Biochemist: The target is the enamine deaminase RidA from Micrococcales: MTTQRKTTTHINPPELHASPLFSWAVRVPAGFDTIHLGGHDGVGPDGAVVGPGMAEQTRQALANLRTTVEAAGAQVTDIVAWRILYVDGADLQEGVAAFGEFWPREAAPPAITVVKVLDVGPPGALVEIEAVAAVAP

The starting antibody Fv, numbered sequentially along its heavy (HC) and light (LC) chains, is: VH: QVQLQQSGPGLVKPSQTLSLTCAISGDSISIEEYLWNWIRQSPSRGLEWLGRIFYSDRWKNDYALSVKSRITINPDTSKNQFSLQLNSVTPEDTAVYYCARSIVTNNSVFDIWGQGTLVTVSS VL: DIQMTQSPSSLSASVGDRVTITCRASQTIYYFLAWYQQKPGKAPKLLIYAFFYLESGVPSRFSGSGSGTDFTLTISSLQPEDFATYYCQQYYSGRTFGQGTKVEIK

This is the structural model for those sequences.
Amino acid sequence: MTTQRKTTTHINPPELHASPLFSWAVRVPAGFDTIHLGGHDGVGPDGAVVGPGMAEQTRQALANLRTTVEAAGAQVTDIVAWRILYVDGADLQEGVAAFGEFWPREAAPPAITVVKVLDVGPPGALVEIEAVAAVAP
Amino acid sequence: QVQLQQSGPGLVKPSQTLSLTCAISGDSISIEEYLWNWIRQSPSRGLEWLGRIFYSDRWKNDYALSVKSRITINPDTSKNQFSLQLNSVTPEDTAVYYCARSIVTNNSVFDIWGQGTLVTVSS
Amino acid sequence: DIQMTQSPSSLSASVGDRVTITCRASQTIYYFLAWYQQKPGKAPKLLIYAFFYLESGVPSRFSGSGSGTDFTLTISSLQPEDFATYYCQQYYSGRTFGQGTKVEIK
């Protein structure tokens, strides 16, 4: 184990469009553990969506993801990449707001892909979130 | 504290060059995290972004299409300043001119502004 | 070419009032919206970015919301220092400001 702290680097070229809600790239140094987080929907313990709205479903999907991240021995801020799938017709702005509430403002945001899809599985589900986390040794 | 202090003449004759300077205190102009902008405000056009410079491997610029043929923004690293030159001015260039900082992670939002300089273009 | 239209162009309000200012984009700008406050003779001051994030040091009575083309700045309980002109700015494509909304004492 070295005496130097290893950290991820968020890469945002000044030539490119910028937003505080995503990074264009995240570099992970050698030796980090990689955790692949599967798709999480806005479902309760019974597997049914918690309500019809994008805000409540996104908040629940993120809460479920936090539970998985912590069970894996990581923190939410260890997430380096997101993939967000949302159903056509869902209110994306409510999803963006829920993400903003969830992610600590002082932490650099992960790389993000947002994709509109026809369906994410559970009946009435509007959103599914998968992620990759990287944990320092 | 990062502060932007503007200087330059407030009266310019038509067809001449408007020239302003923005001095930066509290940070180096060469820090790659920042972009250095000029914005103007007039009753007829409101707030209008004019252009910026930034350092990324070399000094680069971006100019608004409306002024691209007339504008130059230059750094002066030895004085920790950047300038605005707008050629061939007309009375429509009368405005309050601001320098402003933006941050690379939010590069089109302006978090620190200079005090503003009223420039009147008149005979 | 994204145009930003604010409404109203001016309003009068009393201290303690809830004030709502709207900004409409000519096409979707997603979340790429900022709000600025400008007092007479002063530079604009950034209040909100990414349509809802408060800039550091901005009081919690300010909030932002929106839906892709229609955005709202809300002041929950107007204070004497809030009498100013407010501007929205899109930054999805280029950088375009609204024409301003002046908030005056009633």

Structural biologist: All the structures and binding effects we discuss are computed, not measured.

Biochemist: How would you categorise HC Phe54→Leu, LC Tyr53→Val and LC Tyr91→His together: affinity-enhancing, affinity-reducing or affinity-neutral?

Structural biologist: HC Phe54 rests on target Pro14 and Glu15, and LC Tyr53 on target Pro20, Leu21, Gly100 and Arg105. LC Tyr91 grazes target His17, Ala18 and Pro20. The prediction is strongly affinity-reducing, so the starting sequence remains our working design. No reliable binding arrangement emerges, possibly because two broad rings give way to side chains that cover less surface.

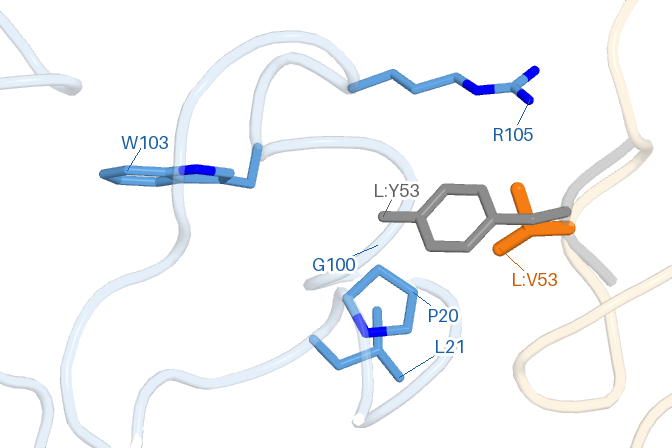
LC Tyr53→Val, with the old side chain gray, the new one orange, and target Pro20, Leu21, Gly100, Trp103 and Arg105 blue. The close-ups each come from a single predicted structure, whose polar contacts are dashed; a bond that most other predictions lack is treated as absent in the text.

Biochemist: Is binding gained or reduced with HC Asn107→Trp and LC Leu54→Asp?

Structural biologist: HC Asn107 hydrogen-bonds to the target backbone at Pro14 and Leu16 and touches Ala18, while the LC Leu54 backbone bonds to target Arg105. Predicted binding is greatly reduced, and both substitutions are dropped. The variant cannot be placed with confidence. Tryptophan probably cannot reproduce the small amide's hydrogen bonds, though the aspartate may also contribute.

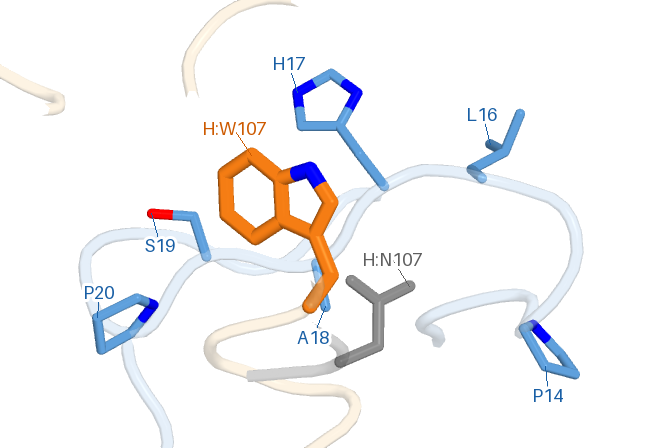
HC Asn107→Trp beside target Pro14 and Leu16 through Pro20.

Biochemist: Does the variant with LC Phe52→Met and LC Tyr92→Arg gain or lose affinity against the working design?

Structural biologist: LC Phe52 lies against target Ala97 and Gly100, and LC Tyr92 brushes target His17. Predicted affinity is about the same, so the working design stays. Methionine retains only the Ala97 contact, and arginine still brushes His17, suggesting some tolerance at both positions.

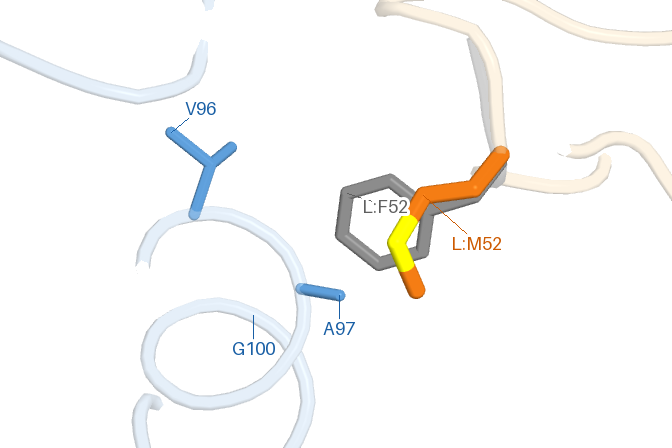
LC Phe52→Met beside target Val96, Ala97 and Gly100.

Biochemist: If HC Arg52→His, LC Leu54→Val and LC Tyr91→Phe went in, would the complex be more or less stable?

Structural biologist: HC Arg52 skims target Pro14, LC Leu54 makes its backbone bond to target Arg105, and LC Tyr91 skims target His17, Ala18 and Pro20. The complex is predicted to be less stable, so none is kept. Valine preserves the backbone bond, while the faint Pro14 and Pro20 contacts disappear. Such small differences don't clearly explain the loss.

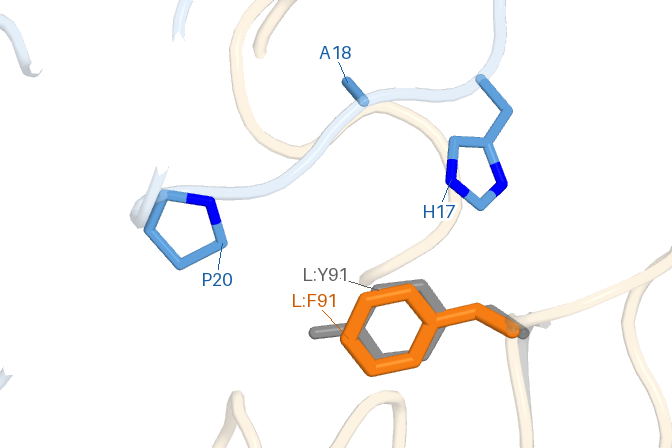
LC Tyr91→Phe near target His17, Ala18 and Pro20.

Biochemist: HC Leu35→Asp, LC Tyr49→Arg and LC Phe51→Tyr: keep or toss, binding-wise?

Structural biologist: HC Leu35 just reaches target Pro14, LC Tyr49 sits against target Pro20, and LC Phe51 meets target Val96. Toss them: predicted binding is far worse, with no dependable model of the complex. New charges beside nonpolar proline rings may be costly, but no substitution is tested alone.

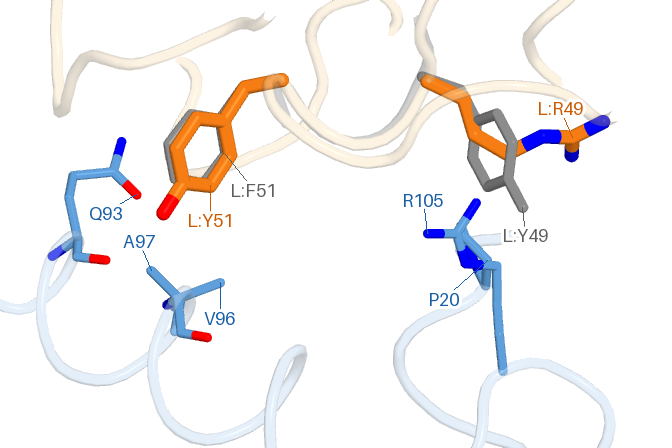
LC Phe51→Tyr and LC Tyr49→Arg, laid onto the earlier design's pose, with target Pro20, Gln93, Val96, Ala97 and Arg105.

Biochemist: Could you help me understand how LC Tyr31→Phe, LC Phe32→Asp and LC Tyr91→Ser affect recognition?

Structural biologist: LC Tyr31 hydrogen-bonds to target Ser19 and touches Leu21 and Val96. LC Phe32 covers target His17 and Ser19, and LC Tyr91 has only its glancing contacts. Predicted recognition improves, and this becomes the working design. LC Phe31 gives up the hydrogen bond but lies against target Leu21, Leu92, Gln93 and Val96, a largely nonpolar patch suited to a phenyl ring. LC Asp32 and the LC Ser91 backbone both hydrogen-bond to target His17. Any of these could account for the gain.

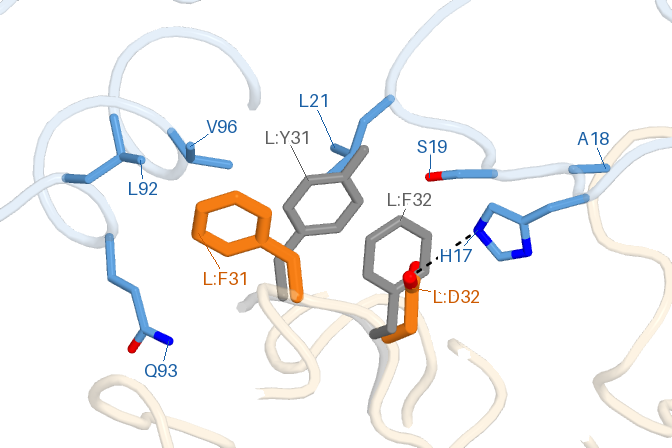
LC Tyr31→Phe and LC Phe32→Asp with target His17, Ser19, Leu21, Leu92, Gln93 and Val96.

Biochemist: Which affinity category fits HC Thr105→Val, LC Phe31→Tyr and LC Tyr49→Asn?

Structural biologist: HC Thr105 bonds backbone to backbone with target Ser19, and LC Phe31 occupies the patch just described. LC Tyr49 rests on target Pro20 and now also hydrogen-bonds to Arg105. The set is predicted to be strongly affinity-reducing and is discarded. Its binding geometry is uncertain. Since tyrosine at LC 31 is accommodated in the starting design, I suspect the other substitutions more.

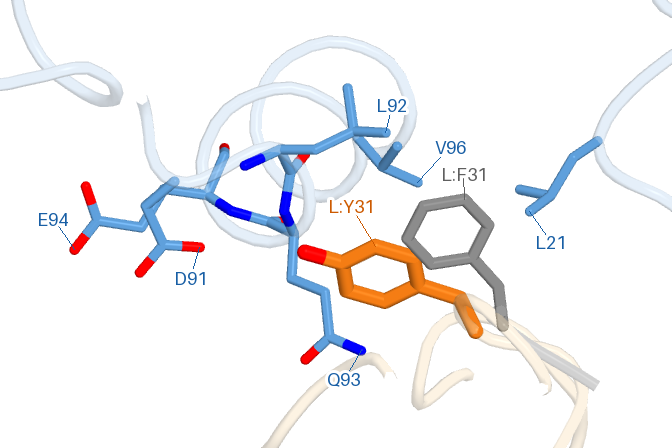
LC Phe31→Tyr, laid onto the earlier design's pose, with target Leu21, Leu92, Gln93 and Val96.

Biochemist: Is binding gained or reduced with HC Ile29→Val and LC Ser93→Ile?

Structural biologist: Neither original residue has a lasting contact with the target. Predicted binding is essentially unchanged, and the working design stands. The replacements make no lasting contact either, which probably explains it. Elsewhere, LC Phe51 picks up target Val96 without evident benefit.

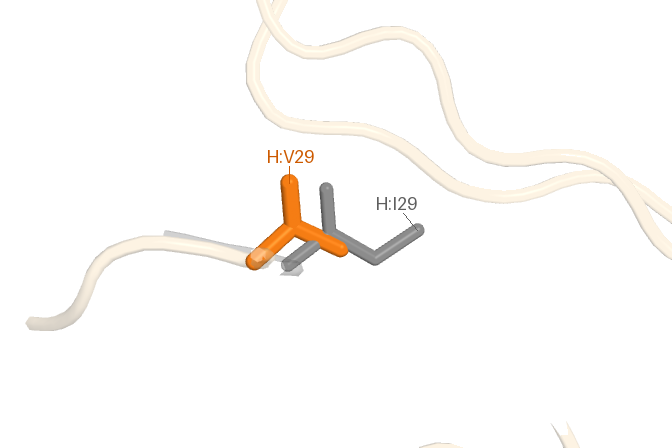
HC Ile29→Val, with no target residue close enough to draw.

Biochemist: Does a variant carrying HC Ser56→Glu and LC Ala50→Pro gain or lose affinity?

Structural biologist: HC Ser56 lightly touches target Pro14 and Glu15, and LC Ala50 nestles against target Pro20. The variant loses a great deal of predicted affinity and is set aside. There is no trustworthy structure to inspect, but glutamate might repel target Glu15, and proline might distort its own loop.

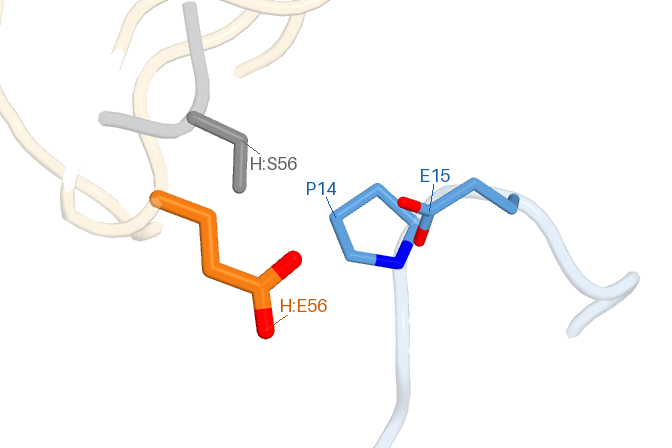
HC Ser56→Glu near target Pro14 and Glu15.

Biochemist: Would LC Phe31→Arg with LC Phe51→Leu make the complex more or less stable?

Structural biologist: LC Phe31 contacts target Leu21, Leu92, Gln93 and Val96, and LC Phe51 leans on target Gln93. The modelled complex is much less stable, so both phenylalanines stay. No convincing fit appears. Arginine's charge probably suits that greasy patch poorly, and losing the second ring may add to the cost.

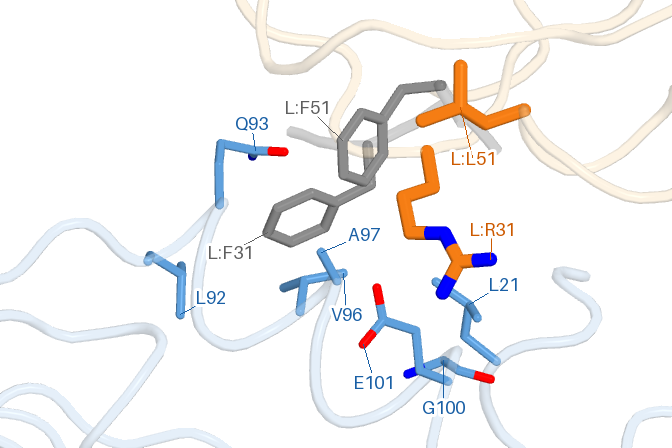
LC Phe31→Arg and LC Phe51→Leu with target Leu21, Leu92, Gln93, Val96 and Ala97.

Biochemist: Keep or toss HC Ser56→Tyr, LC Tyr49→Asn and LC Ser91→Ile?

Structural biologist: HC Ser56 grazes target Pro14 and Glu15, LC Tyr49 engages target Pro20 and Arg105, and the LC Ser91 backbone bonds to target His17. Toss them, as computed binding worsens sharply. The new contacts cannot be assigned. Losing LC Tyr49 is again a plausible cause, though either companion could matter.

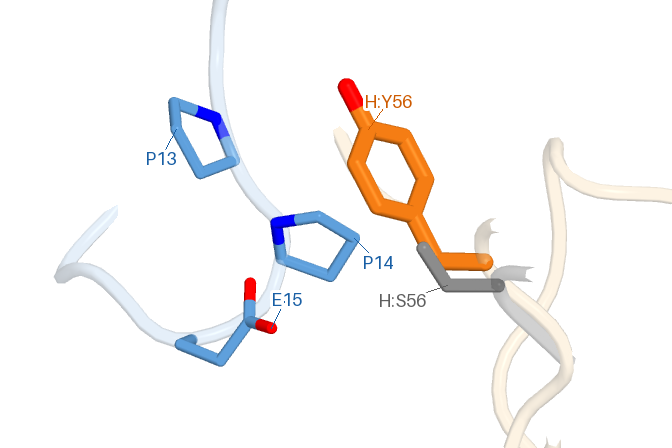
HC Ser56→Tyr near target Pro13, Pro14 and Glu15.

Biochemist: I wonder what LC Tyr49→Asn, LC Phe52→Ser and LC Tyr92→Arg do to recognition.

Structural biologist: LC Tyr49 holds target Pro20 and Arg105, LC Phe52 covers target Ala97, and LC Tyr92 brushes target His17. Predicted recognition suffers badly, so nothing carries forward. Asparagine keeps Pro20 but loses the Arg105 hydrogen bond, serine scarcely reaches Ala97, and arginine still brushes His17. LC Phe51 gains target Val96. Because LC Tyr92→Arg also appears in a neutral variant, the missing rings at LC 49 and 52 are likelier causes.

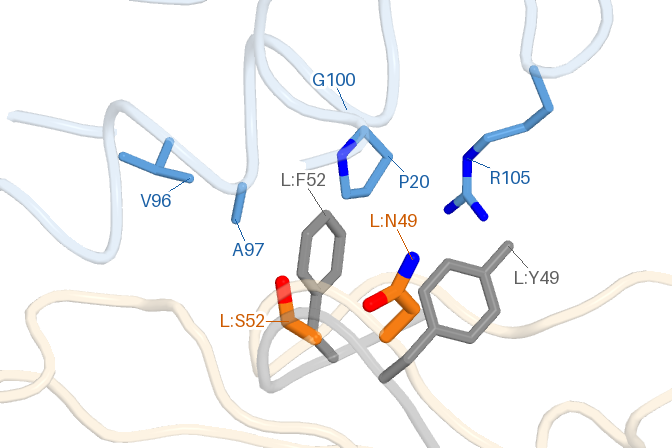
LC Phe52→Ser and LC Tyr49→Asn with target Pro20, Val96, Ala97, Gly100 and Arg105.

Biochemist: How would you categorise HC Ser56→His with LC Asp32→Trp?

Structural biologist: HC Ser56 only skims target Pro14 and Glu15, while LC Asp32 touches and hydrogen-bonds to target His17. The pair is predicted to be affinity-enhancing and joins the working design. HC His56 presses against both Pro14 and Glu15 and hydrogen-bonds to the latter. LC Trp32 spreads over target His17, Ala18, Ser19 and Phe22.

Other contacts shift too. HC Lys60 gains packing against target Glu15, and LC Tyr30 against target Leu92. LC Phe31 trades target Leu92 and Gln93 for Ser19, and LC Ala50 leaves target Pro20. Broader coverage and the new hydrogen bond plausibly outweigh the lost aspartate bond, although the credit cannot be divided.

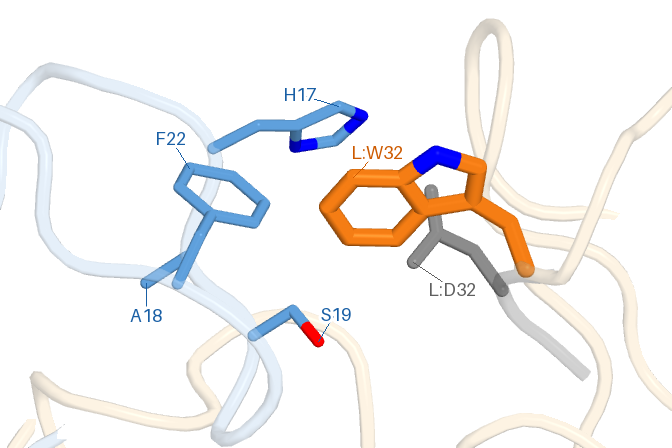
LC Asp32→Trp beside target His17, Ala18, Ser19 and Phe22.

Biochemist: Is binding gained or reduced with LC Leu54→Thr and LC Ser91→Arg?

Structural biologist: Both original residues hydrogen-bond through their backbones, LC Leu54 to target Arg105 and LC Ser91 to target His17. Predicted binding is greatly reduced, and the working design is retained. No clear docking emerges. A long, charged arginine might disturb the fit near His17, but the backbone contacts alone don't explain the result.

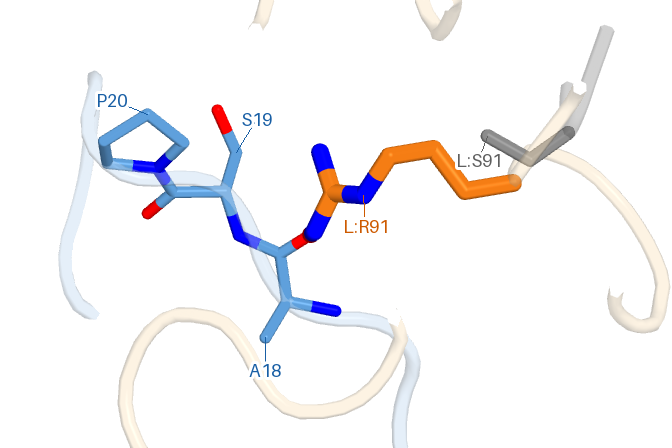
LC Ser91→Arg near target Ala18, Ser19 and Pro20.

Biochemist: Which design comes out best overall?

Structural biologist: The one carrying HC Ser56→His, LC Tyr31→Phe, LC Phe32→Trp and LC Tyr91→Ser. It is predicted to bind far better than the start, with a confidently modelled interface. Its sequence is: VH: QVQLQQSGPGLVKPSQTLSLTCAISGDSISIEEYLWNWIRQSPSRGLEWLGRIFYHDRWKNDYALSVKSRITINPDTSKNQFSLQLNSVTPEDTAVYYCARSIVTNNSVFDIWGQGTLVTVSS VL: DIQMTQSPSSLSASVGDRVTITCRASQTIYFWLAWYQQKPGKAPKLLIYAFFYLESGVPSRFSGSGSGTDFTLTISSLQPEDFATYYCQQSYSGRTFGQGTKVEIK

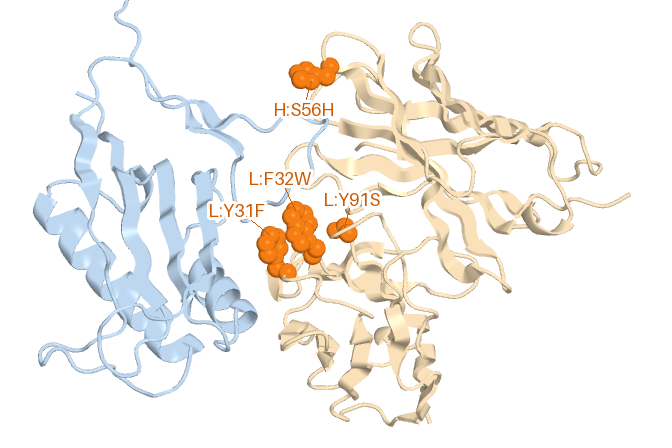
The whole final complex, with the target pale blue, the binder pale orange, and side chains that differ from the start as orange spheres.

Biochemist: So what does this target want from a binder?

Structural biologist: Along the target loop from Pro14 to Phe22, the predictions favor rings combined with well-placed polar groups. HC Phe54 and HC His56 cover target Pro14 and Glu15, whose charge pairs with HC Lys60. The small amide of HC Asn107 and the backbone of HC Thr105 hydrogen-bond to the loop's backbone. LC Trp32 supplies a broad face, while HC Ser108 and the LC Ser91 backbone bond to target His17.

Where target Pro20 and Leu21 meet the helix bearing Val96 and Gly100, the predictions favor aromatics: LC Tyr30, Phe31, Tyr49, Phe51, Phe52 and Tyr53, with methionine apparently tolerated at LC 52. The LC Leu54 backbone holds target Arg105.

They disfavor replacing LC Tyr49, shrinking LC 52 or 53 to a small side chain, and placing arginine at LC 31 or 91, proline at LC 50, glutamate at HC 56 or tryptophan at HC 107. Every variant combines substitutions, so each of these preferences remains an inference.